# Mutating a minibinder against anaerobic ribonucleoside-triphosphate reductase activating protein

Target sequence: MRYSYPQETLTEVPGEISLALSISGCDLGCKGCHSTETWNPNFGTELDEREMKRLLQKHKFCTCVVFYGGEWDIDNLQKMITMCHFYNKKVCLYTGRDLNYFSSDFLQSLDYIKVGKYIKELGGLQSRQTNQKFYDLYNNKEVIFYQ

Starting binder sequence: RPFFSLTPEELTDPKAAYDEMKAILDYLDRNFDGDNEDVRQLKRLIRLFLDYYPDDLSIARALYRVLYRYFYQ

Computed backbone of the complex, before any changes:
Amino acid sequence: MRYSYPQETLTEVPGEISLALSISGCDLGCKGCHSTETWNPNFGTELDEREMKRLLQKHKFCTCVVFYGGEWDIDNLQKMITMCHFYNKKVCLYTGRDLNYFSSDFLQSLDYIKVGKYIKELGGLQSRQTNQKFYDLYNNKEVIFYQ
Amino acid sequence: RPFFSLTPEELTDPKAAYDEMKAILDYLDRNFDGDNEDVRQLKRLIRLFLDYYPDDLSIARALYRVLYRYFYQ
């Protein structure tokens, strides 16, 4: 599993200071995708236990890790999720899949999930027309971003 | 350490949250000369909040909890 573009963000998960990681190997082929280079599974830096520990120590004031994708390598994604929890970080997955793609056990390992393929004409979570949804899985509720 | 006039739970008003963060940043600018990597990261996060999300109470509370934990214990 490989990652790129580590970024601290205050807006991806309400109430969290997030470290966001783009995971390479997306096979959804979304029209208007912002990061087509990450479709190549060989793009970026290897994300193993040592590298995840390095990232979490470097970004020590982040409270949450956001994975942009990674469900196509779900066994390695689960290993990274477990490691984030070991370091007391919450975990969010951003995916173009729907909720029914995931097993119940996998969803229980997440704190947050954003689902839904990006459709440019509908916009993202800030759009009233969005097809995307964001869930707080601990509280089992949808979080609405648009006003 | 900076003076925390409110607990994280008492941060319920966006203007009070903004003022509290500004006061913490001013203290850190006066009392750290840039050789503390932890303080440098915290100042960067505070500036990001003040510059781009000054009305967002959810962000303010998240950041204030981190600051409170770091400096209170």

All structures and effects on binding described here were computed by a prediction model, not measured.

## Design 1: Phe49Tyr

The binder's Phe49, in helix 2, only grazed the target's Leu10. The predicted affinity of the Phe49Tyr variant came out even with that of the starting design, which remained the running best. Tyrosine made the same glancing contact, so its extra hydroxyl apparently added little.

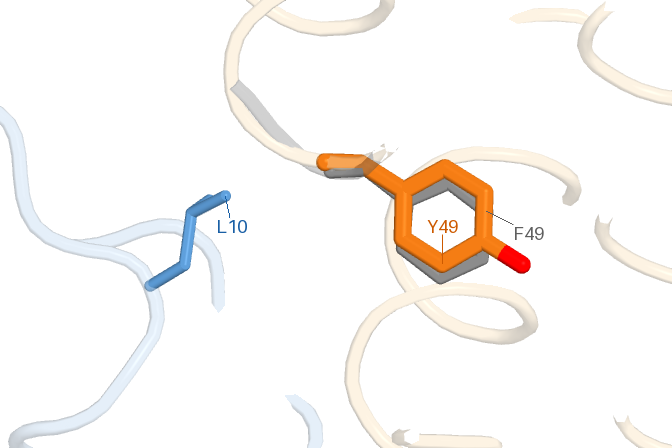
Phe49Tyr beside the target's Leu10, with the old side chain in gray, the new one in orange and the target in blue. The close-ups each come from a single predicted structure, whose polar contacts are dashed; the description keeps to bonds found in a majority of the models.

## Design 2: Asp38Ala

Asp38, in the binder's helix 2, lay against the target's Lys60 and Phe61 and formed a salt bridge with the lysine. Asp38Ala was predicted to underperform the running best by a wide margin. Alanine still reached Phe61 but lost Lys60, which suggests that the charge pair was an important anchor.

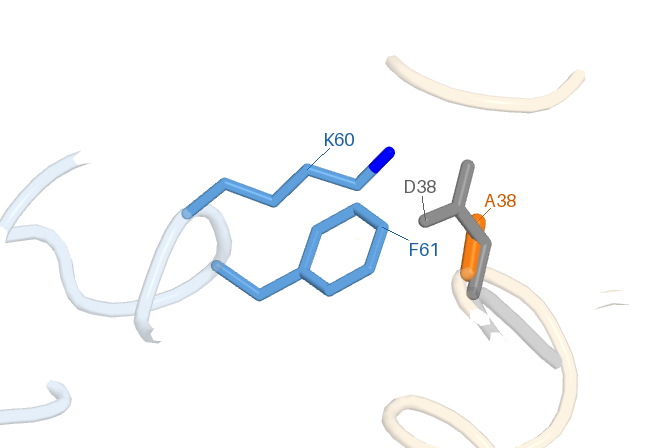
Asp38Ala with the target's Lys60 and Phe61.

## Design 3: Ser58Asp

The binder's Ser58, in helix 3, hydrogen-bonded to the backbone of the target's Gly15. In the Ser58Asp variant, predicted recognition of the target was intact, though no better, and the mutation was not kept. Aspartate merely brushed Gly15, so the serine's bond seems to have been dispensable.

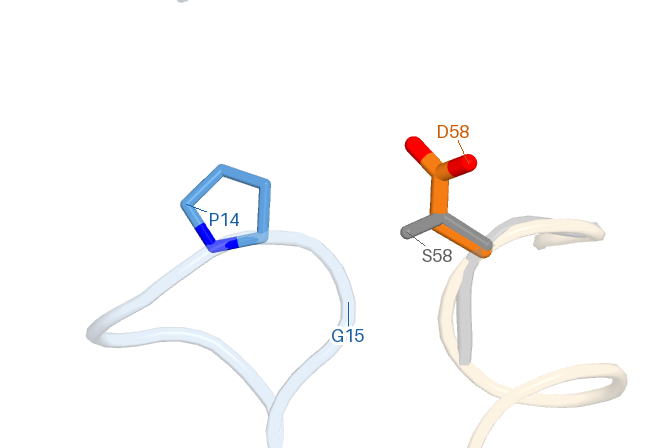
Ser58Asp near the target's Pro14 and Gly15.

## Design 4: Ile59Ala

Ile59, in the binder's helix 3, rested on the target's Leu10. When Ile59Ala was modeled, the complex was stabilized, and this design became the running best.

Alanine kept the Leu10 contact. In helix 2, the binder's Gln41 gained hydrogen bonds to the target backbone at Gln57 and Lys60, and its Arg44 gained one at Lys58. The smaller side chain may have let the binder settle into a better fit.

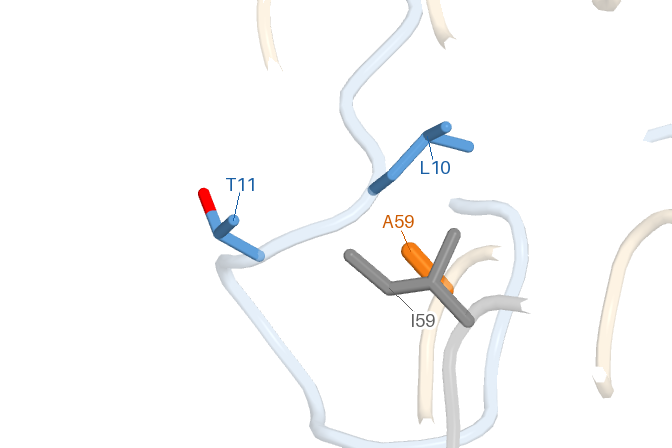
Ile59Ala with the target's Leu10 and Thr11.

## Design 5: Ala16Glu

The binder's Ala16, in helix 1, had no lasting contact with the target. Computed affinity for Ala16Glu came out level with the running best, which was retained. Glutamate found no partner either, so the new charge probably lay too far away to matter.

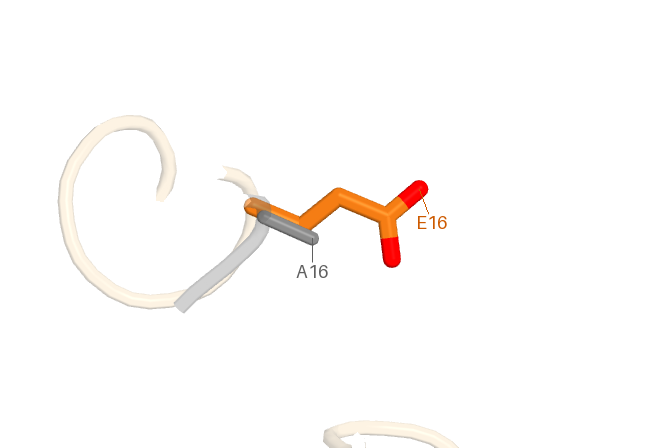
Ala16Glu, with no target residue near enough to draw.

## Design 6: Leu6Lys

Leu6 sat in a binder loop, clear of the target. Leu6Lys was predicted to match the running best and was not adopted. Lysine also stayed out of the interface, which likely explains why trading a hydrophobic side chain for a charged one changed so little.

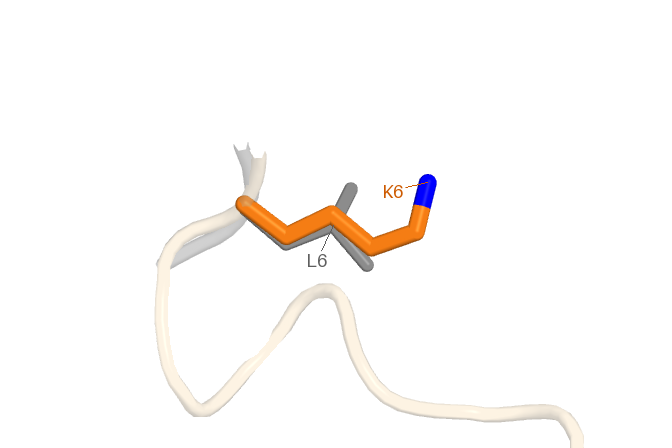
Leu6Lys, with no target residue within drawing range.

## Design 7: Val66Phe

In the running best, Val66 of helix 3 nestled against the target's Ile17 and Phe61. In the Val66Phe variant, predicted recognition was much poorer.

Phenylalanine touched the same residues, but the binder's Asp38 no longer lay against the target's Lys60, its Leu45 left Phe61, and its Gln41 lost the bond to Gln57. The ring was probably too large for this space and pushed helix 2 out of place.

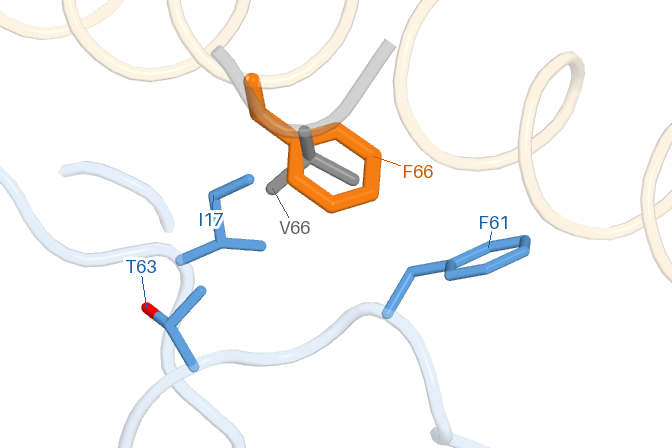
Val66Phe with the target's Ile17, Phe61 and Thr63.

## Design 8: Asp38Trp, Leu45Arg and Phe49Val

These mutations all fell in the binder's helix 2. Asp38 paired with the target's Lys60 and touched Phe61, Leu45 lay across Glu8, Ile17 and Phe61, and Phe49 now leaned on Leu10. When the three were modeled together, the complex was severely destabilized.

The variant could not be placed reliably on the target, so its contacts are unknown. Removing the salt bridge and putting a charge into a hydrophobic patch are both plausible causes, but their shares cannot be separated.

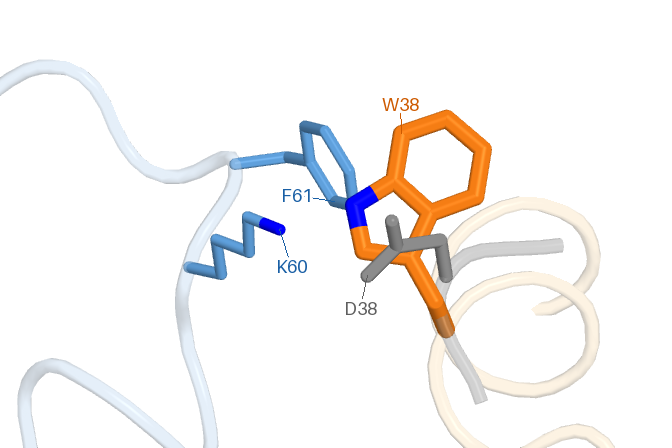
Asp38Trp, overlaid on the running best's pose, with the target's Lys60 and Phe61.

## Design 9: Arg44Asp

The binder's Arg44, in helix 2, formed a salt bridge with the target's Glu8 and a hydrogen bond to the backbone of Lys58. The predicted affinity of Arg44Asp came out behind the running best.

Aspartate held neither partner. The binder's Gln41 also lost its bonds to the target's Gln57 and Lys60, and its Leu45 slipped off Glu8. A short, acidic side chain presumably could not replace arginine's reach or its attraction to glutamate.

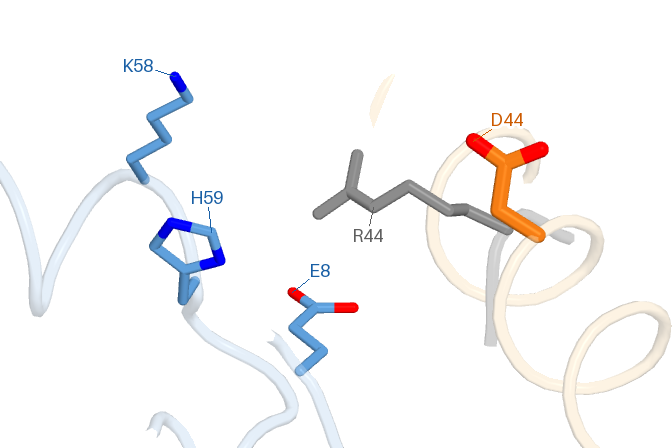
Arg44Asp with the target's Glu8, Lys58 and His59.

## Design 10: Asp38Val

This design returned to the binder's Asp38, which touched the target's Phe61 and paired with Lys60. Asp38Val was predicted to fall far short of the running best.

Like alanine, valine kept only Phe61. The binder's Arg44 also lost its bond to the target's Lys58, and its Leu48 left Leu10. Since valine is close to aspartate in size, the missing carboxylate is the likeliest cause of both results.

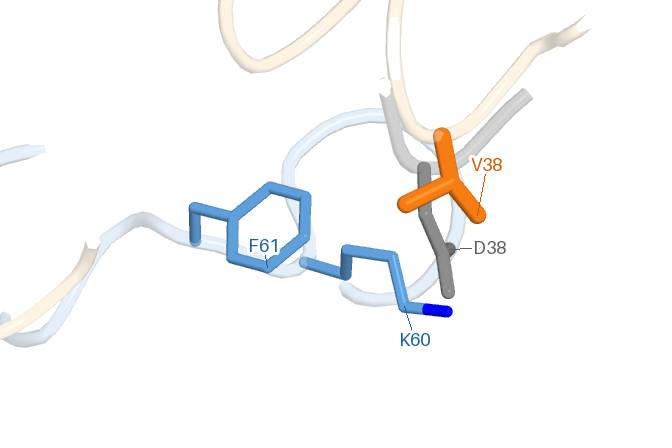
Asp38Val beside the target's Lys60 and Phe61.

## Design 11: Asp56Asn, Ser58Gln and Tyr72Leu

The binder's Asp56, in a loop, skimmed the target's Thr11. In helix 3, Ser58 bonded to the backbone of the target's Gly15, while Tyr72 made no regular contact. In this variant, predicted recognition was better, and it became the running best, carrying all three mutations forward with Ile59Ala.

Asn56 still skimmed Thr11, Gln58 traded the hydrogen bond for light contact with Pro14 and Gly15, and Leu72 stayed off the target. These contacts do not explain the gain, and no single mutation can be credited.

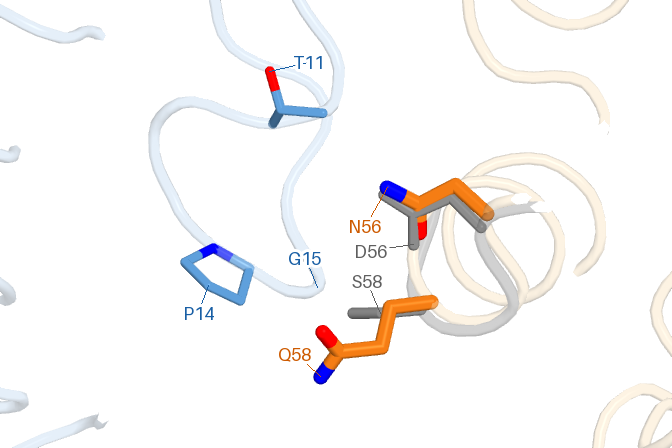
Ser58Gln and Asp56Asn with the target's Thr11, Pro14 and Gly15.

## Design 12: Met21Val

Met21, in the binder's helix 1, did not engage the target. When Met21Val was modeled, the complex was essentially unaffected, and the running best stood. Valine made no contact either. The binder's Tyr53 lost a hydrogen bond to the target's Thr9, suggesting that this bond counted for little.

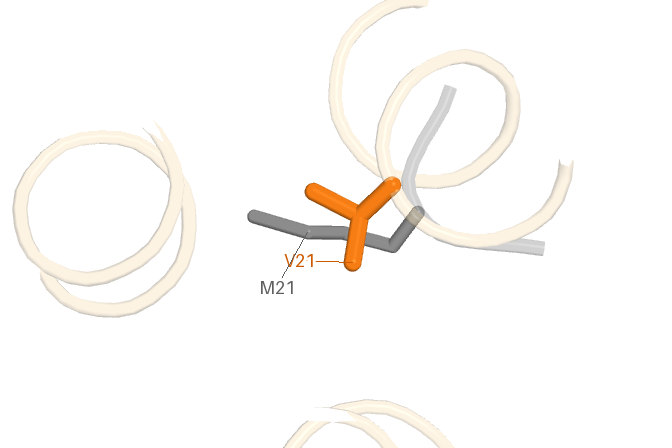
Met21Val, with no target residue close enough to show.

## Design 13: Ile24Val

The binder's Ile24 also lay in helix 1, outside the interface. Predicted affinity for Ile24Val came out even, and the mutation was not retained. Valine likewise stayed clear of the target, and the fold apparently tolerated the loss of a methyl group.

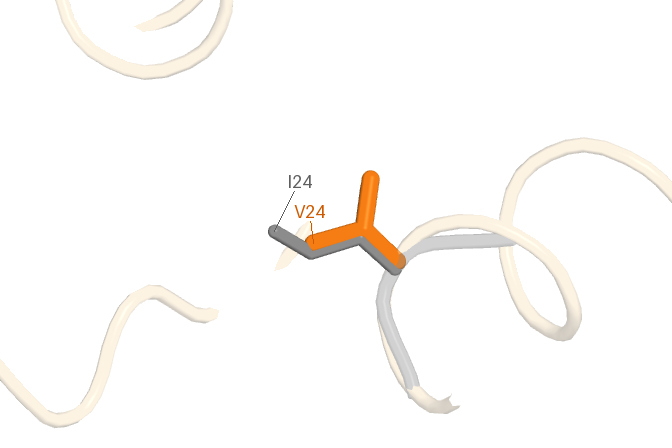
Ile24Val, with no target residue near enough to appear.

## Design 14: Leu28Met, Leu48Glu and Tyr53His

The binder's Leu28, in helix 1, had no target partner. Leu48, in helix 2, touched the target's Glu8 and Leu10, and the loop residue Tyr53 covered Leu10 and Thr11 and bonded to Thr9. The set was predicted to match the running best and did not replace it.

Met28 remained out of contact, Glu48 kept only Leu10, and His53 kept Leu10 and Thr11. The binder's Ala62 gained the target's Glu16, while the Gln41 and Arg44 bonds acquired in design 4 disappeared. Those bonds evidently did not decide the outcome alone.

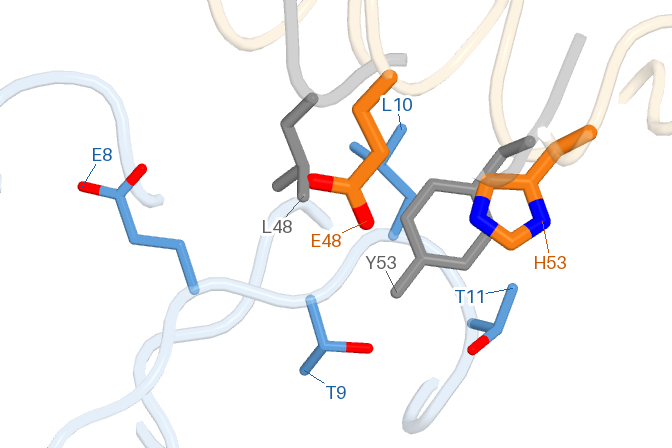
Tyr53His and Leu48Glu with the target's Glu8, Thr9, Leu10 and Thr11.

## Design 15: Leu42Phe, Leu45Glu and Tyr53Val

In the binder's helix 2, Leu42 touched the target's Phe61, and Leu45 spanned Glu8, Ile17 and Phe61. Tyr53 lay along the target's Thr9, Leu10 and Thr11. In this variant, predicted recognition was far poorer.

Phe42 kept Phe61, but Glu45 gave up the hydrophobic contacts and brought a negative charge close to Glu8, while Val53 hardly reached Leu10 and Thr11. The binder's Gln41 bonded to Glu8 in place of the target's Gln57 and Lys58. Charge repulsion and lost packing probably contributed, although no mutation was tested alone.

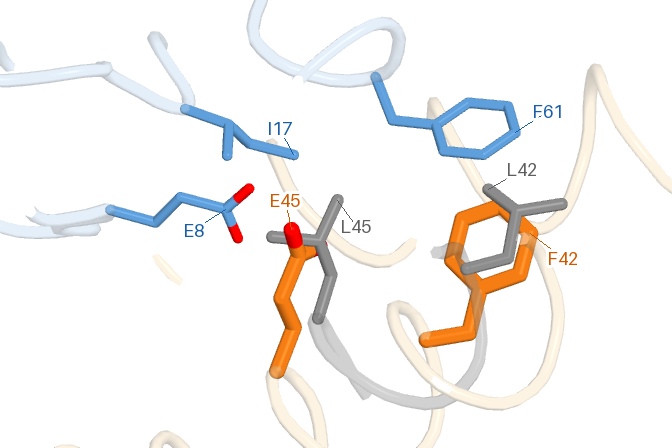
Leu45Glu and Leu42Phe with the target's Glu8, Ile17 and Phe61.

## Design 16: Ala59Val

The binder's Ala59, in helix 3, sat against the target's Leu10. When Ala59Val was modeled, the complex was destabilized.

Valine still touched Leu10, but the Gln41 and Arg44 bonds to the target backbone that had arrived with alanine were lost. Isoleucine had lacked them too. Both side chains branch at the beta carbon, and their bulk probably hindered the fit that alanine allowed.

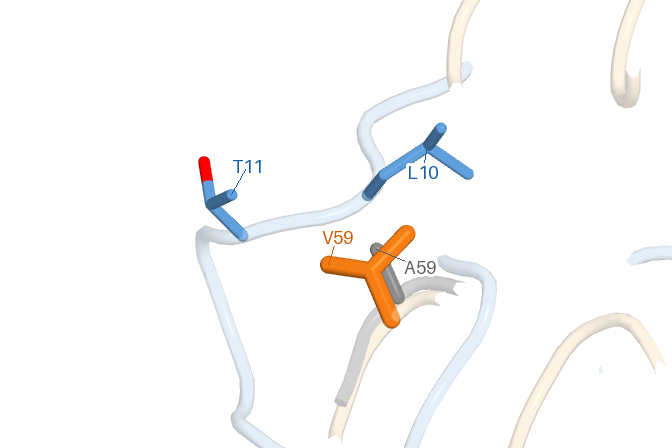
Ala59Val with the target's Leu10 and Thr11.

## Design 17: Pro2Glu, Asp13Ser and Leu48Glu

The binder's Pro2 and Asp13 were loop residues outside the interface, whereas Leu48 touched the target's Glu8 and Leu10. The variant's predicted affinity came out behind the running best.

Glu2 and Ser13 stayed off the target, and Glu48 kept only Leu10. The binder's Gln58 and Ala62 gained contact with the target's Pro14 and Glu16, respectively, while the bonds acquired in design 4 vanished again. Design 14 shared Leu48Glu and these losses yet came out even, so the contacts leave the difference unexplained.

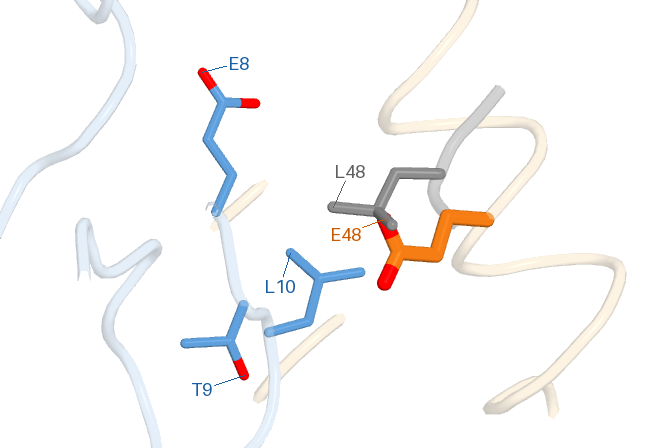
Leu48Glu with the target's Glu8, Thr9 and Leu10.

## Design 18: Leu48Ser, Phe49Asp and Ala62Val

The binder's Leu48 and Phe49 both met the target's Leu10, with Leu48 also touching Glu8. Ala62, in helix 3, lay against the target's Gly15. The set was predicted to underperform the running best badly.

Ser48 lost contact, Asp49 set a charge against Leu10, and Val62 spread across Gly15, Glu16 and Ile17. The binder's Leu45 reached the target's Thr9 and Leu10, but its Gln41 lost its bonds to the target backbone. Poorer hydrophobic cover for Leu10, crowding at Gly15, or both may have shifted the binder.

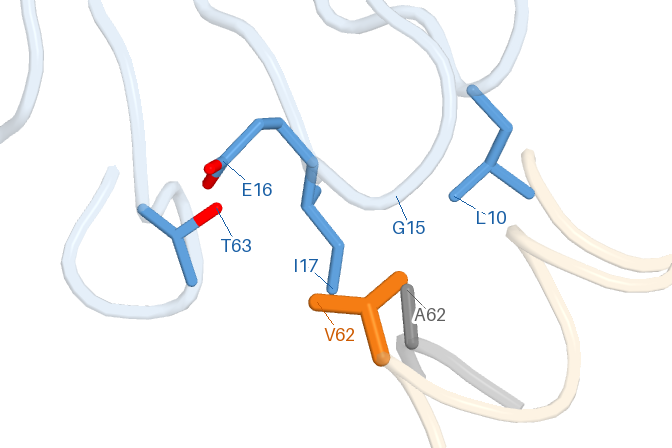
Ala62Val with the target's Leu10, Gly15, Glu16, Ile17 and Thr63.

## Design 19: Arg44Leu, Leu63Met and Val66Leu

The binder's Arg44 held the target's Glu8 and the backbone of Lys58. In helix 3, Leu63 touched the target's Ile17, and Val66 touched Ile17 and Phe61. In this variant, predicted recognition was much poorer.

Leu44 lost both partners, Met63 reached Leu10 as well as Ile17, and Leu66 kept valine's contacts. The binder's Asp38 no longer lay against the target's Lys60, and its Gln41 lost bonds to Gln57 and Lys60. Removing Arg44 and enlarging residue 66 had each been unfavorable earlier, so both may have contributed.

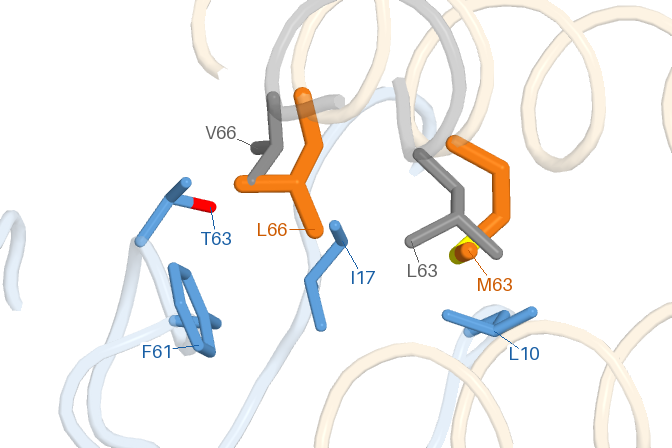
Val66Leu and Leu63Met with the target's Leu10, Ile17, Phe61 and Thr63.

## The best design and what this target favors

Design 11 was the best overall, combining Ile59Ala with Asp56Asn, Ser58Gln and Tyr72Leu. It was predicted to bind better than the starting design, with a confidently modeled interface.

Final binder sequence: RPFFSLTPEELTDPKAAYDEMKAILDYLDRNFDGDNEDVRQLKRLIRLFLDYYPDNLQAARALYRVLYRYFLQ

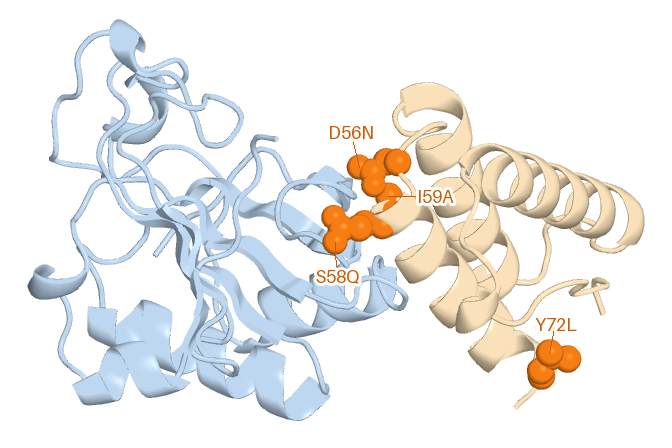
The final complex, with the target in pale blue, the binder in pale orange and the side chains that differ from the start as orange spheres.

The predictions favor a hydrophobic surface on binder helices 2 and 3, bordered by complementary charges. The binder's Leu42, Leu45, Leu63, Val66 and Tyr70 covered the target's Ile17 and Phe61 between them, while its Leu48, Phe49, Tyr53 and Ala59 surrounded Leu10. At the border, the models favor aspartate at binder position 38 for the target's Lys60, and arginine at 44 for Glu8. The binder's Gln41 bonded to the target backbone, though it was never mutated to test its role.

Size mattered too: the predictions prefer alanine to valine or isoleucine at binder position 59, and valine to phenylalanine at 66. They argue against removing either salt bridge and, less firmly because the mutations came in groups, against charges at 45 or 49 and extra bulk at 62. Position 58 tolerated different polar residues, and single mutations in helix 1 made little predicted difference.